Our starting design is a 76-residue helical minibinder that lies against a YgiT-type zinc finger domain-containing protein from Mycoplasmatota, mainly through its first and fourth helices.

Here is the target: MPKLFKTKSVHMSFVQKKNLYAEYKSAVKQGFIAGPAASFNEFISMPNFDIMVDMKCLHCGFELTVNFSGYAHFMETEGAAFPVDVCSHCGKLQFVPLDIYHKLID

And here is the starting binder: SREEQIKDMLTVAIRLLKKDGFKEADKFLNQVENAKSEKELEEIIKELVKKNPEAKYFLKWMIKRFGKKYKALLNQ

Predicted complex (target, then binder):
């Protein structure tokens, strides 16, 4: 599947890494990621843990740069081409990678 | 609502397929807009994937958002 959107690497503080790890463990517990959960040190050693993606809502235009690792595992496991999430601003399930936004709007 | 969110995801996927050259995209967009139940939307998804197998890769997030029944529906 050709890549439909771009990601970027971001420097993270220790606190940001701990927050990401907490989200990761929650996803494993809920069954969105196959368990058992990796340790904190194993998680932050994964090649994609610091990868971000710019997202934008097709409905209200809210933009946010989010951690891609939460999407990446599900996408790899199920073969998804891109994520679609609930917009935290308007609640519509139209929060997509910026490249997808531009492809649809432009 | 759940039904409206399903329509939202289908619309995104079909619009992307249209940009990639899927000739029947407007037919499916109309069917999605006019669907009156989740069961009708499930049948639309079945036909969409049959007509364009790449559609399943655009719709996998339905499994996460709406449940495991969509895994079987999309991976037919």
């Amino acid at each position: 599947m050709p890549k439909l959107f771009k990601t970027k690497s971001v420097h993270m503080s220790f606190v940001q890494k701990k927050n990401l790890y907490a989200e990761y463990k929650s996803a494993v517990k809920q069954g969105f990621i196959a368990g058992p959960a990796a340790s904190f040190n194993e998680f932050i050693s994964m090649p994609n843990f610091d990868i971000m993606v710019d997202m934008k809502c097709l409905h209200c235009g809210f933009e946010l740069t989010v951690n891609f690792s939460g999407y990446a595992h599900f996408m790899e496991t199920e073969g998804a081409a891109f994520p679609v999430d609930v917009c935290s601003h308007c609640g519509k399930l139209q929060f997509v990678p910026l490249d997808i936004y531009h492809k649809l709007i432009d | 609502s759940r039904e409206e969110q399903i329509k939202d995801m289908l619309t995104v996927a079909i619009r992307l397929l249209k940009k990639d050259g899927f000739k029947e995209a407007d037919k499916f967009l109309n069917q999605v807009e006019n669907a009156k139940s989740e069961k009708e939307l499930e049948e639309i998804i079945k036909e969409l994937v049959k007509k364009n197998p790449e559609a399943k890769y655009f719709l996998k997030w339905m499994i996460k958002r709406f449940g495991k029944k969509y895994k079987a529906l999309l991976n037919q």

Helix 1 of the binder covers a largely hydrophobic surface that includes the target's Leu58, Phe82, Leu93 and Leu104. Helix 4 lies against the target's Phe74 and the stretch from Glu78 to Asp85. Every structure and binding outcome here is a computational estimate, and nothing has been measured. We compare each mutant with the baseline, meaning the best design so far.

We begin with Phe58Tyr in helix 4, where the phenylalanine rests against the target's Leu4, Ala81 and Phe82. The mutant is predicted to preserve affinity. Tyrosine keeps the same neighbours, which suggests that the added hydroxyl is tolerated but has little to do. We keep phenylalanine.

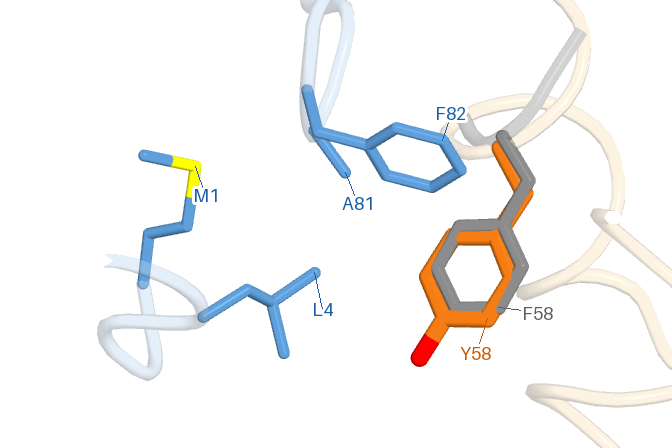
Phe58Tyr, with the old side chain in gray, the new one in orange, and target residues Met1, Leu4, Ala81 and Phe82 in blue. Only one of the repeated predictions is pictured each time, with dashes for its possible hydrogen bonds; some don't hold up in repeat predictions, and the text doesn't count them.

Next door, Tyr57Leu changes a residue whose backbone hydrogen-bonds to the backbone of target Ala81. Per the model, binding moves neither up nor down. That bond survives, as it needs no particular side chain, and leucine reaches target Met1. Nearby, binder Trp61 switches its hydrogen bond from the backbone of target Phe82 to that of Val84. The baseline stands.

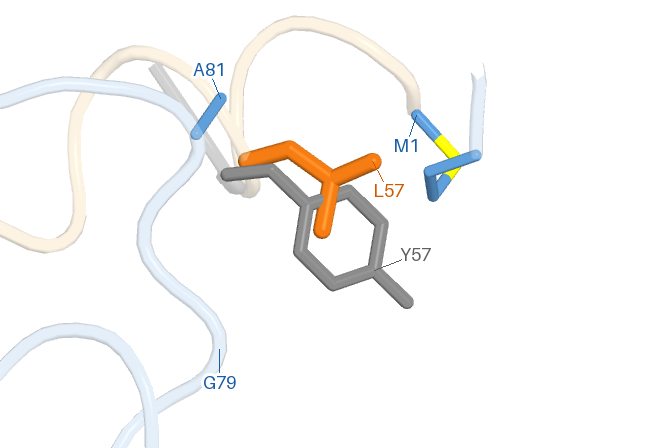
Tyr57Leu beside target Met1, Gly79 and Ala81.

Further along helix 4, Lys64Ile replaces a lysine lying against the target's Phe32 and Phe74. Relative to the baseline, it is expected to bind about the same. Isoleucine holds on to Phe74 and lets go of Phe32, so the latter contact seems dispensable. Lysine stays.

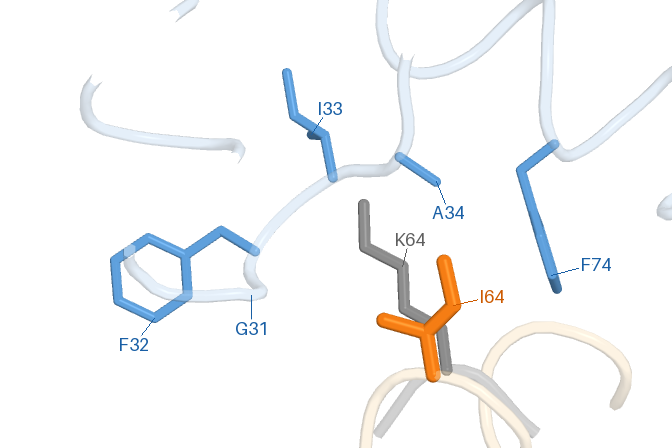
Lys64Ile with target Phe32, Ile33 and Phe74.

Phe66Lys puts a charge in place of a helix 4 ring that leans on target Leu93. In the prediction, this mutant is about as good a binder as the baseline, which we retain. Lysine only grazes Leu93, but the binder's Gln5, Asp8 and Arg65 gain hydrogen bonds to the target, perhaps offsetting the lost packing.

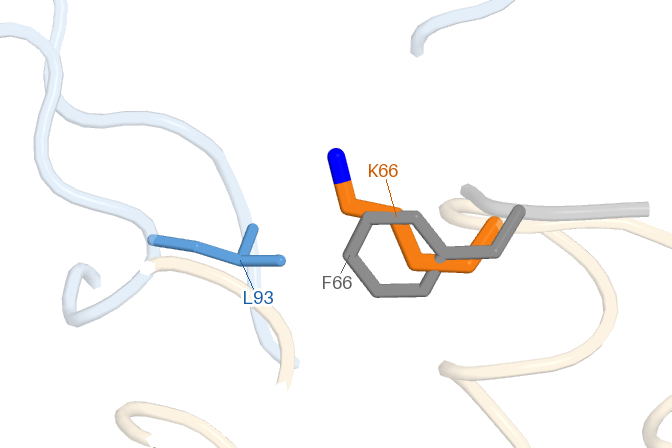
Phe66Lys next to target Leu93.

Tyr57Met brings us back to the backbone pairing with target Ala81. The calculation classes it as affinity-preserving. Methionine keeps the pairing and also nestles against Ala81, while binder Trp61 shifts as it does in the leucine mutant. Position 57 appears to work mainly through its backbone, and we leave it as tyrosine.

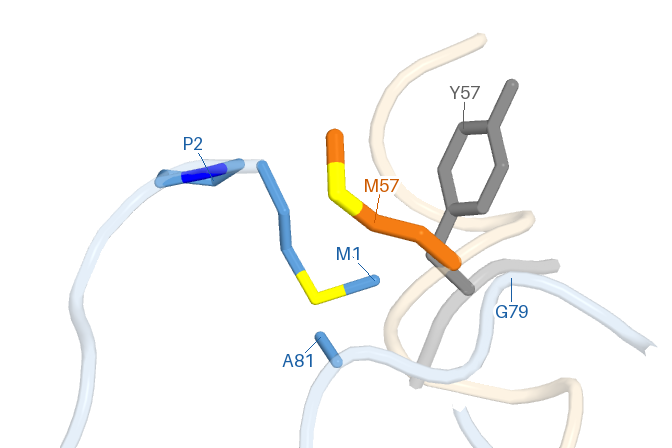
Tyr57Met among target Met1, Pro2, Gly79 and Ala81.

Lys60Glu reverses a charge in helix 4. This lysine touches the target's Glu78 and Ala80 and hydrogen-bonds to the Glu78 backbone. Modelled binding moves downward, so the change is dropped. Glutamate retains only the Ala80 contact. A likely reason is that its carboxylate cannot donate a hydrogen bond to a backbone carbonyl, and it may also be repelled by Glu78.

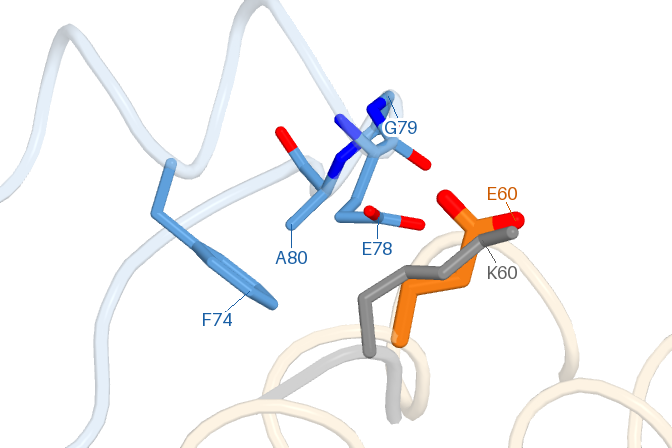
Lys60Glu with target Phe74, Glu78, Gly79 and Ala80.

Asn75Met takes us to helix 5, where the asparagine has no lasting contact with the target. Compared with the baseline, predicted binding is much the same. Methionine finds no steady partner either, so its hydrophobic surface presumably goes unused. We keep asparagine.

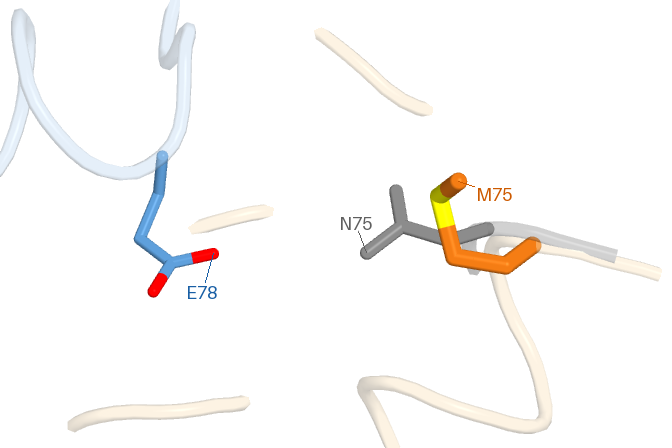
Asn75Met, shown with target Glu78.

Lys60Ile puts a branched hydrocarbon in place of the lysine that bonds to the backbone of target Glu78. The model makes this mutant a worse binder than the baseline, and lysine stays. Isoleucine fits against the target's Phe74, Glu78 and Ala80, but the hydrogen bond is gone. Both replacements at position 60 lose that bond, making it a more plausible common cause than charge repulsion.

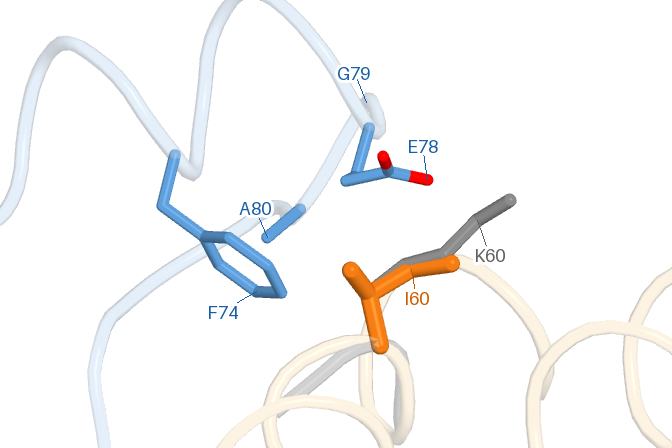
Lys60Ile amid target Phe74, Glu78, Gly79 and Ala80.

Over in helix 1, Glu4Met changes a residue that has no consistent partner on the target. It is computed to leave affinity about where it is. Methionine also stays unengaged and the other contacts are unaltered, as we might expect at the edge of an interface. The baseline holds.

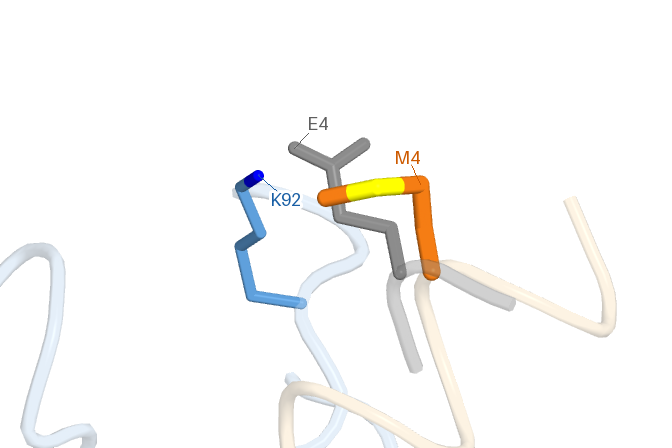
Glu4Met, shown with target Lys92.

Asn75Lys adds a positive charge at the unengaged position in helix 5. According to the model, binding neither rises nor falls. Small contact shifts appear elsewhere, but the lysine itself forms nothing stable with the target, probably because it is too peripheral. We set it aside.

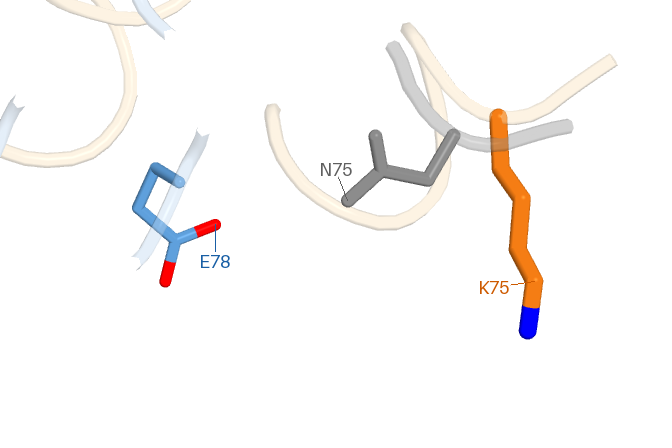
Asn75Lys, shown with target Glu78.

Now consider Trp61Val, in the middle of helix 4. The tryptophan sits among the target's Tyr71, Phe74, Met75 and Pro83 and hydrogen-bonds to the Phe82 backbone. Relative to the baseline, the mutant is predicted to bind about equally well. Valine gives up all those interactions and touches target Val84 instead, so the contacts do not explain this result. Tryptophan remains.

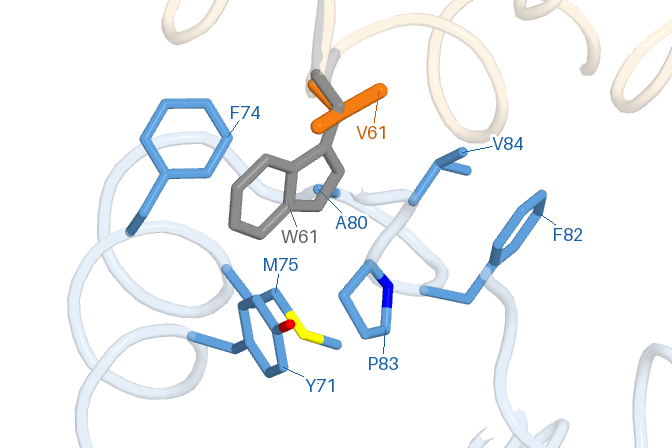
Trp61Val with target Tyr71, Phe74, Met75, Phe82, Pro83 and Val84.

Val12Ile adds a carbon to a helix 1 side chain resting on the target's Leu58 and Phe82. This mutant is a better predicted binder, and it becomes the baseline. Isoleucine has the same partners and may simply fill the hydrophobic space more snugly. Helix 4 also adjusts: binder Trp61 moves its hydrogen bond to the backbone of target Val84 and packs there, binder Ile63 meets target Phe74, and binder Lys64 leaves target Phe32. The gain could therefore come partly from how the whole binder settles.

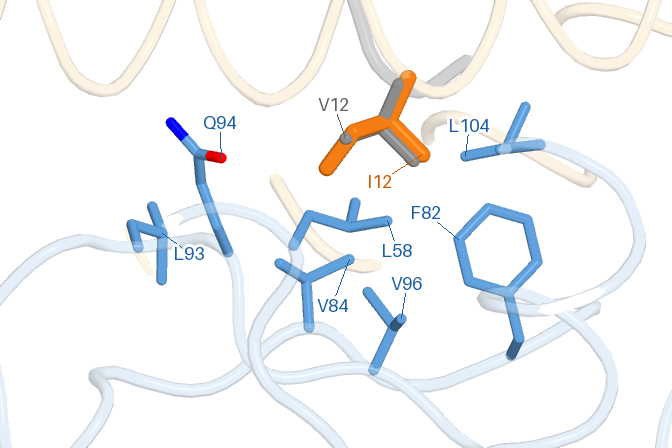
Val12Ile among target Leu58, Phe82, Val84, Leu93, Val96 and Leu104.

With Ile12 in place, we try Phe58His. In this baseline the phenylalanine contacts the target's Met1, Leu4, Ala81 and Phe82. The prediction labels the change affinity-preserving. The smaller, more polar ring keeps Leu4 and Phe82, which may be all the packing this position needs. It is not carried forward.

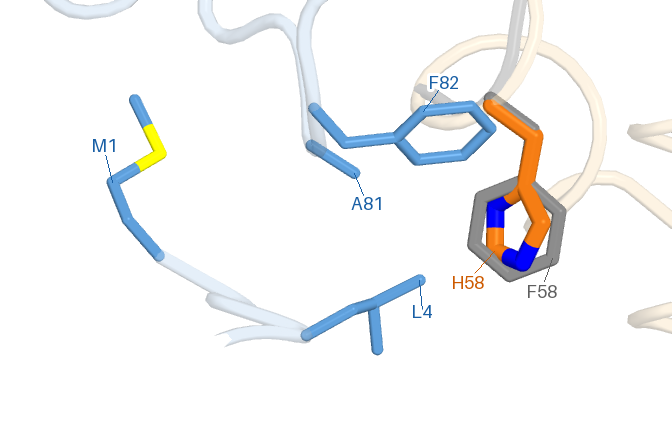
Phe58His beside target Met1, Leu4, Ala81 and Phe82.

Gln5Ala trims a helix 1 residue that lies on target Leu93. Computed binding holds level. Alanine still reaches Leu93, and binder Glu4 picks up a salt bridge to target Lys92, so the glutamine's amide seems either unnecessary or compensated for. The baseline is unchanged.

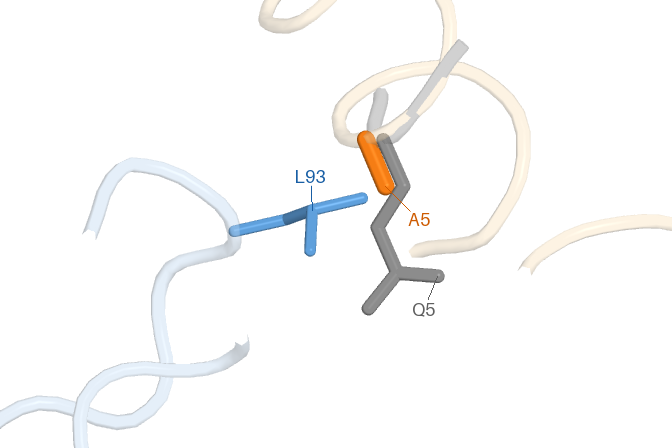
Gln5Ala next to target Leu93.

Arg65Phe replaces a helix 4 arginine that lies against the target's Asp85 and Leu93 and forms a salt bridge with Asp85. Relative to the baseline, it is expected to bind better, and we carry it forward alongside Ile12. Phenylalanine keeps both neighbours without the salt bridge. Elsewhere, the binder's Lys19 and Asp20 engage target Lys103, the aspartate through a salt bridge, and binder Lys60 reaches target Gly79. Binder Trp61 loses its bond to target Val84, and binder Ile63 leaves target Phe74. Plausibly, a ring beside Leu93 is worth more than a flexible ion pair competing with water, though the distant contacts may contribute too.

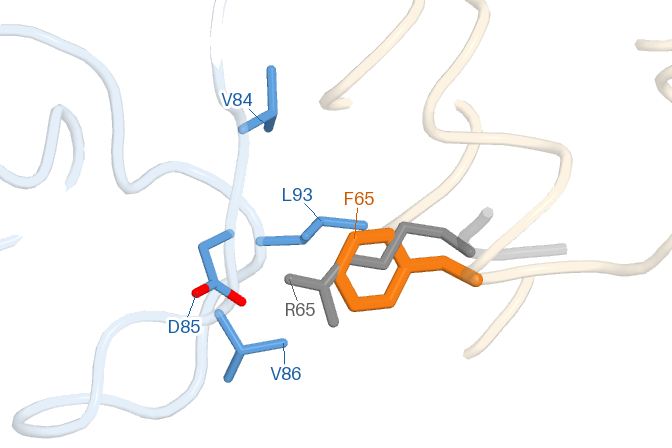
Arg65Phe with target Val84, Asp85, Val86 and Leu93.

On this new baseline comes Trp61Tyr. The tryptophan now touches the target's Tyr71, Phe74, Met75, Ala80, Pro83 and Val84, and again bonds to the Phe82 backbone. As modelled, the mutant is about as good a binder as the baseline. Tyrosine covers much of the same surface and hydrogen-bonds to the Tyr71 backbone instead, apparently an even trade at a position that also tolerates valine. We stay with tryptophan.

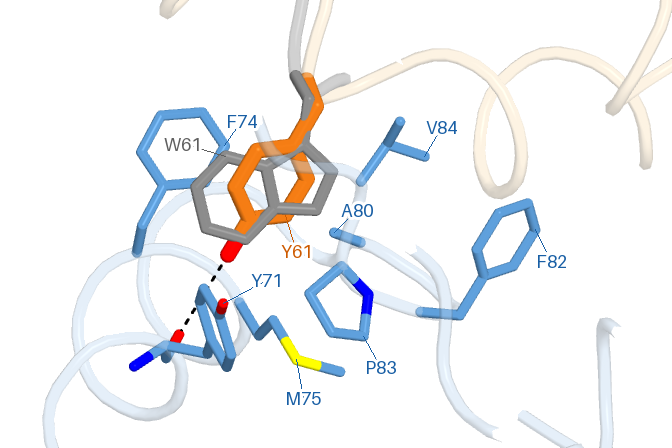
Trp61Tyr among target Tyr71, Phe74, Met75, Ala80, Phe82 and Pro83.

Phe58His returns, now with Phe65 in the binder and the original ring contacting the target's Leu4, Ala81 and Phe82. It is predicted to preserve affinity. Histidine keeps only Phe82 this time, suggesting that even the Leu4 contact adds little. Phenylalanine is retained.

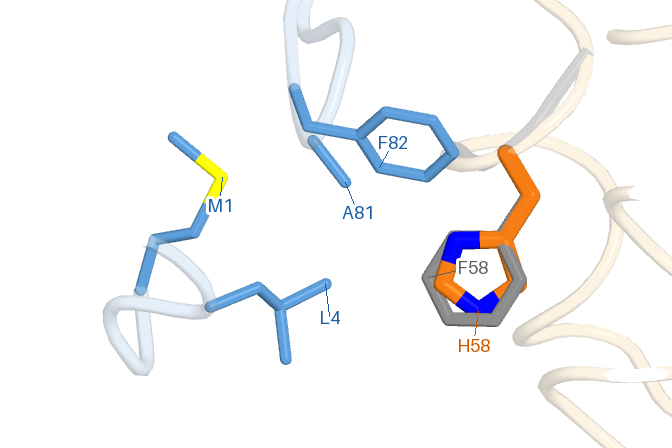
Phe58His with target Met1, Leu4, Ala81 and Phe82.

Lys64Trp places a large aromatic group where the lysine meets the target's Phe32 and Phe74. Per the model, binding shows no clear movement either way. Tryptophan touches the same rings, so its extra bulk seems to buy nothing, and lysine stays.

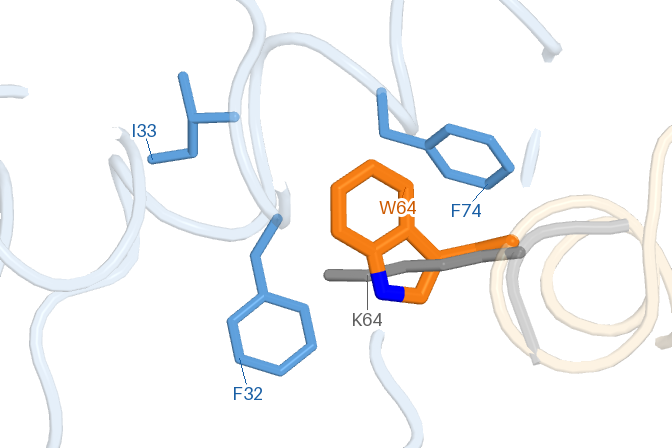
Lys64Trp beside target Phe32, Ile33 and Phe74.

The best design overall therefore carries Val12Ile and Arg65Phe. It is predicted to bind far better than the starting design, and its interface is modelled with confidence.

Here is its sequence: SREEQIKDMLTIAIRLLKKDGFKEADKFLNQVENAKSEKELEEIIKELVKKNPEAKYFLKWMIKFFGKKYKALLNQ

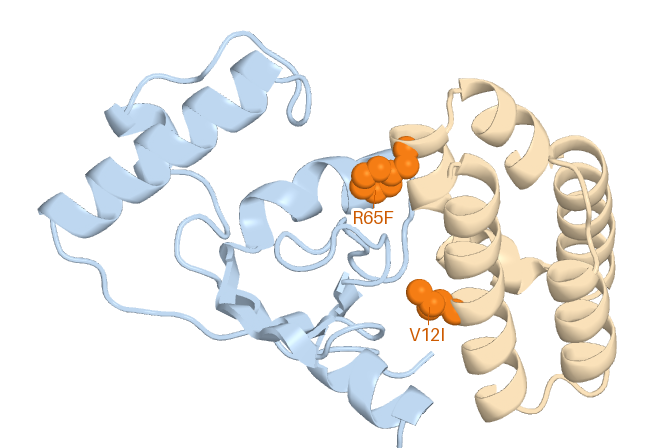
The whole final complex, with the target in pale blue, the binder in pale orange, and the changed side chains, Ile12 and Phe65, as orange spheres.

So what does this target want from a binder? The predictions favor well-fitted hydrophobic side chains on both contacting helices. On helix 1, that means isoleucine rather than valine at position 12, against the target's Leu58 and Phe82. The binder's Met9, Arg15 and Leu16 extend that face, although no mutant tests them. On helix 4, it means phenylalanine at position 65, beside target Leu93, even at the price of a salt bridge. The predictions also favor keeping lysine at position 60, probably for its hydrogen bond to the backbone of target Glu78, and avoiding glutamate or isoleucine there.

Elsewhere the model leaves the binder some freedom. Position 57 pairs with target Ala81 through its backbone with every side chain tried, and position 58 accepts each ring tried, always in contact with target Phe82. Positions 5, 61, 64 and 66 touch the target yet tolerate quite different side chains, so a residue with many contacts is not necessarily essential. The changes at peripheral positions 4 and 75 bring no predicted benefit: added hydrophobic surface is favored only where it meets the target's own, and only if the hydrogen bond from binder Lys60 is kept.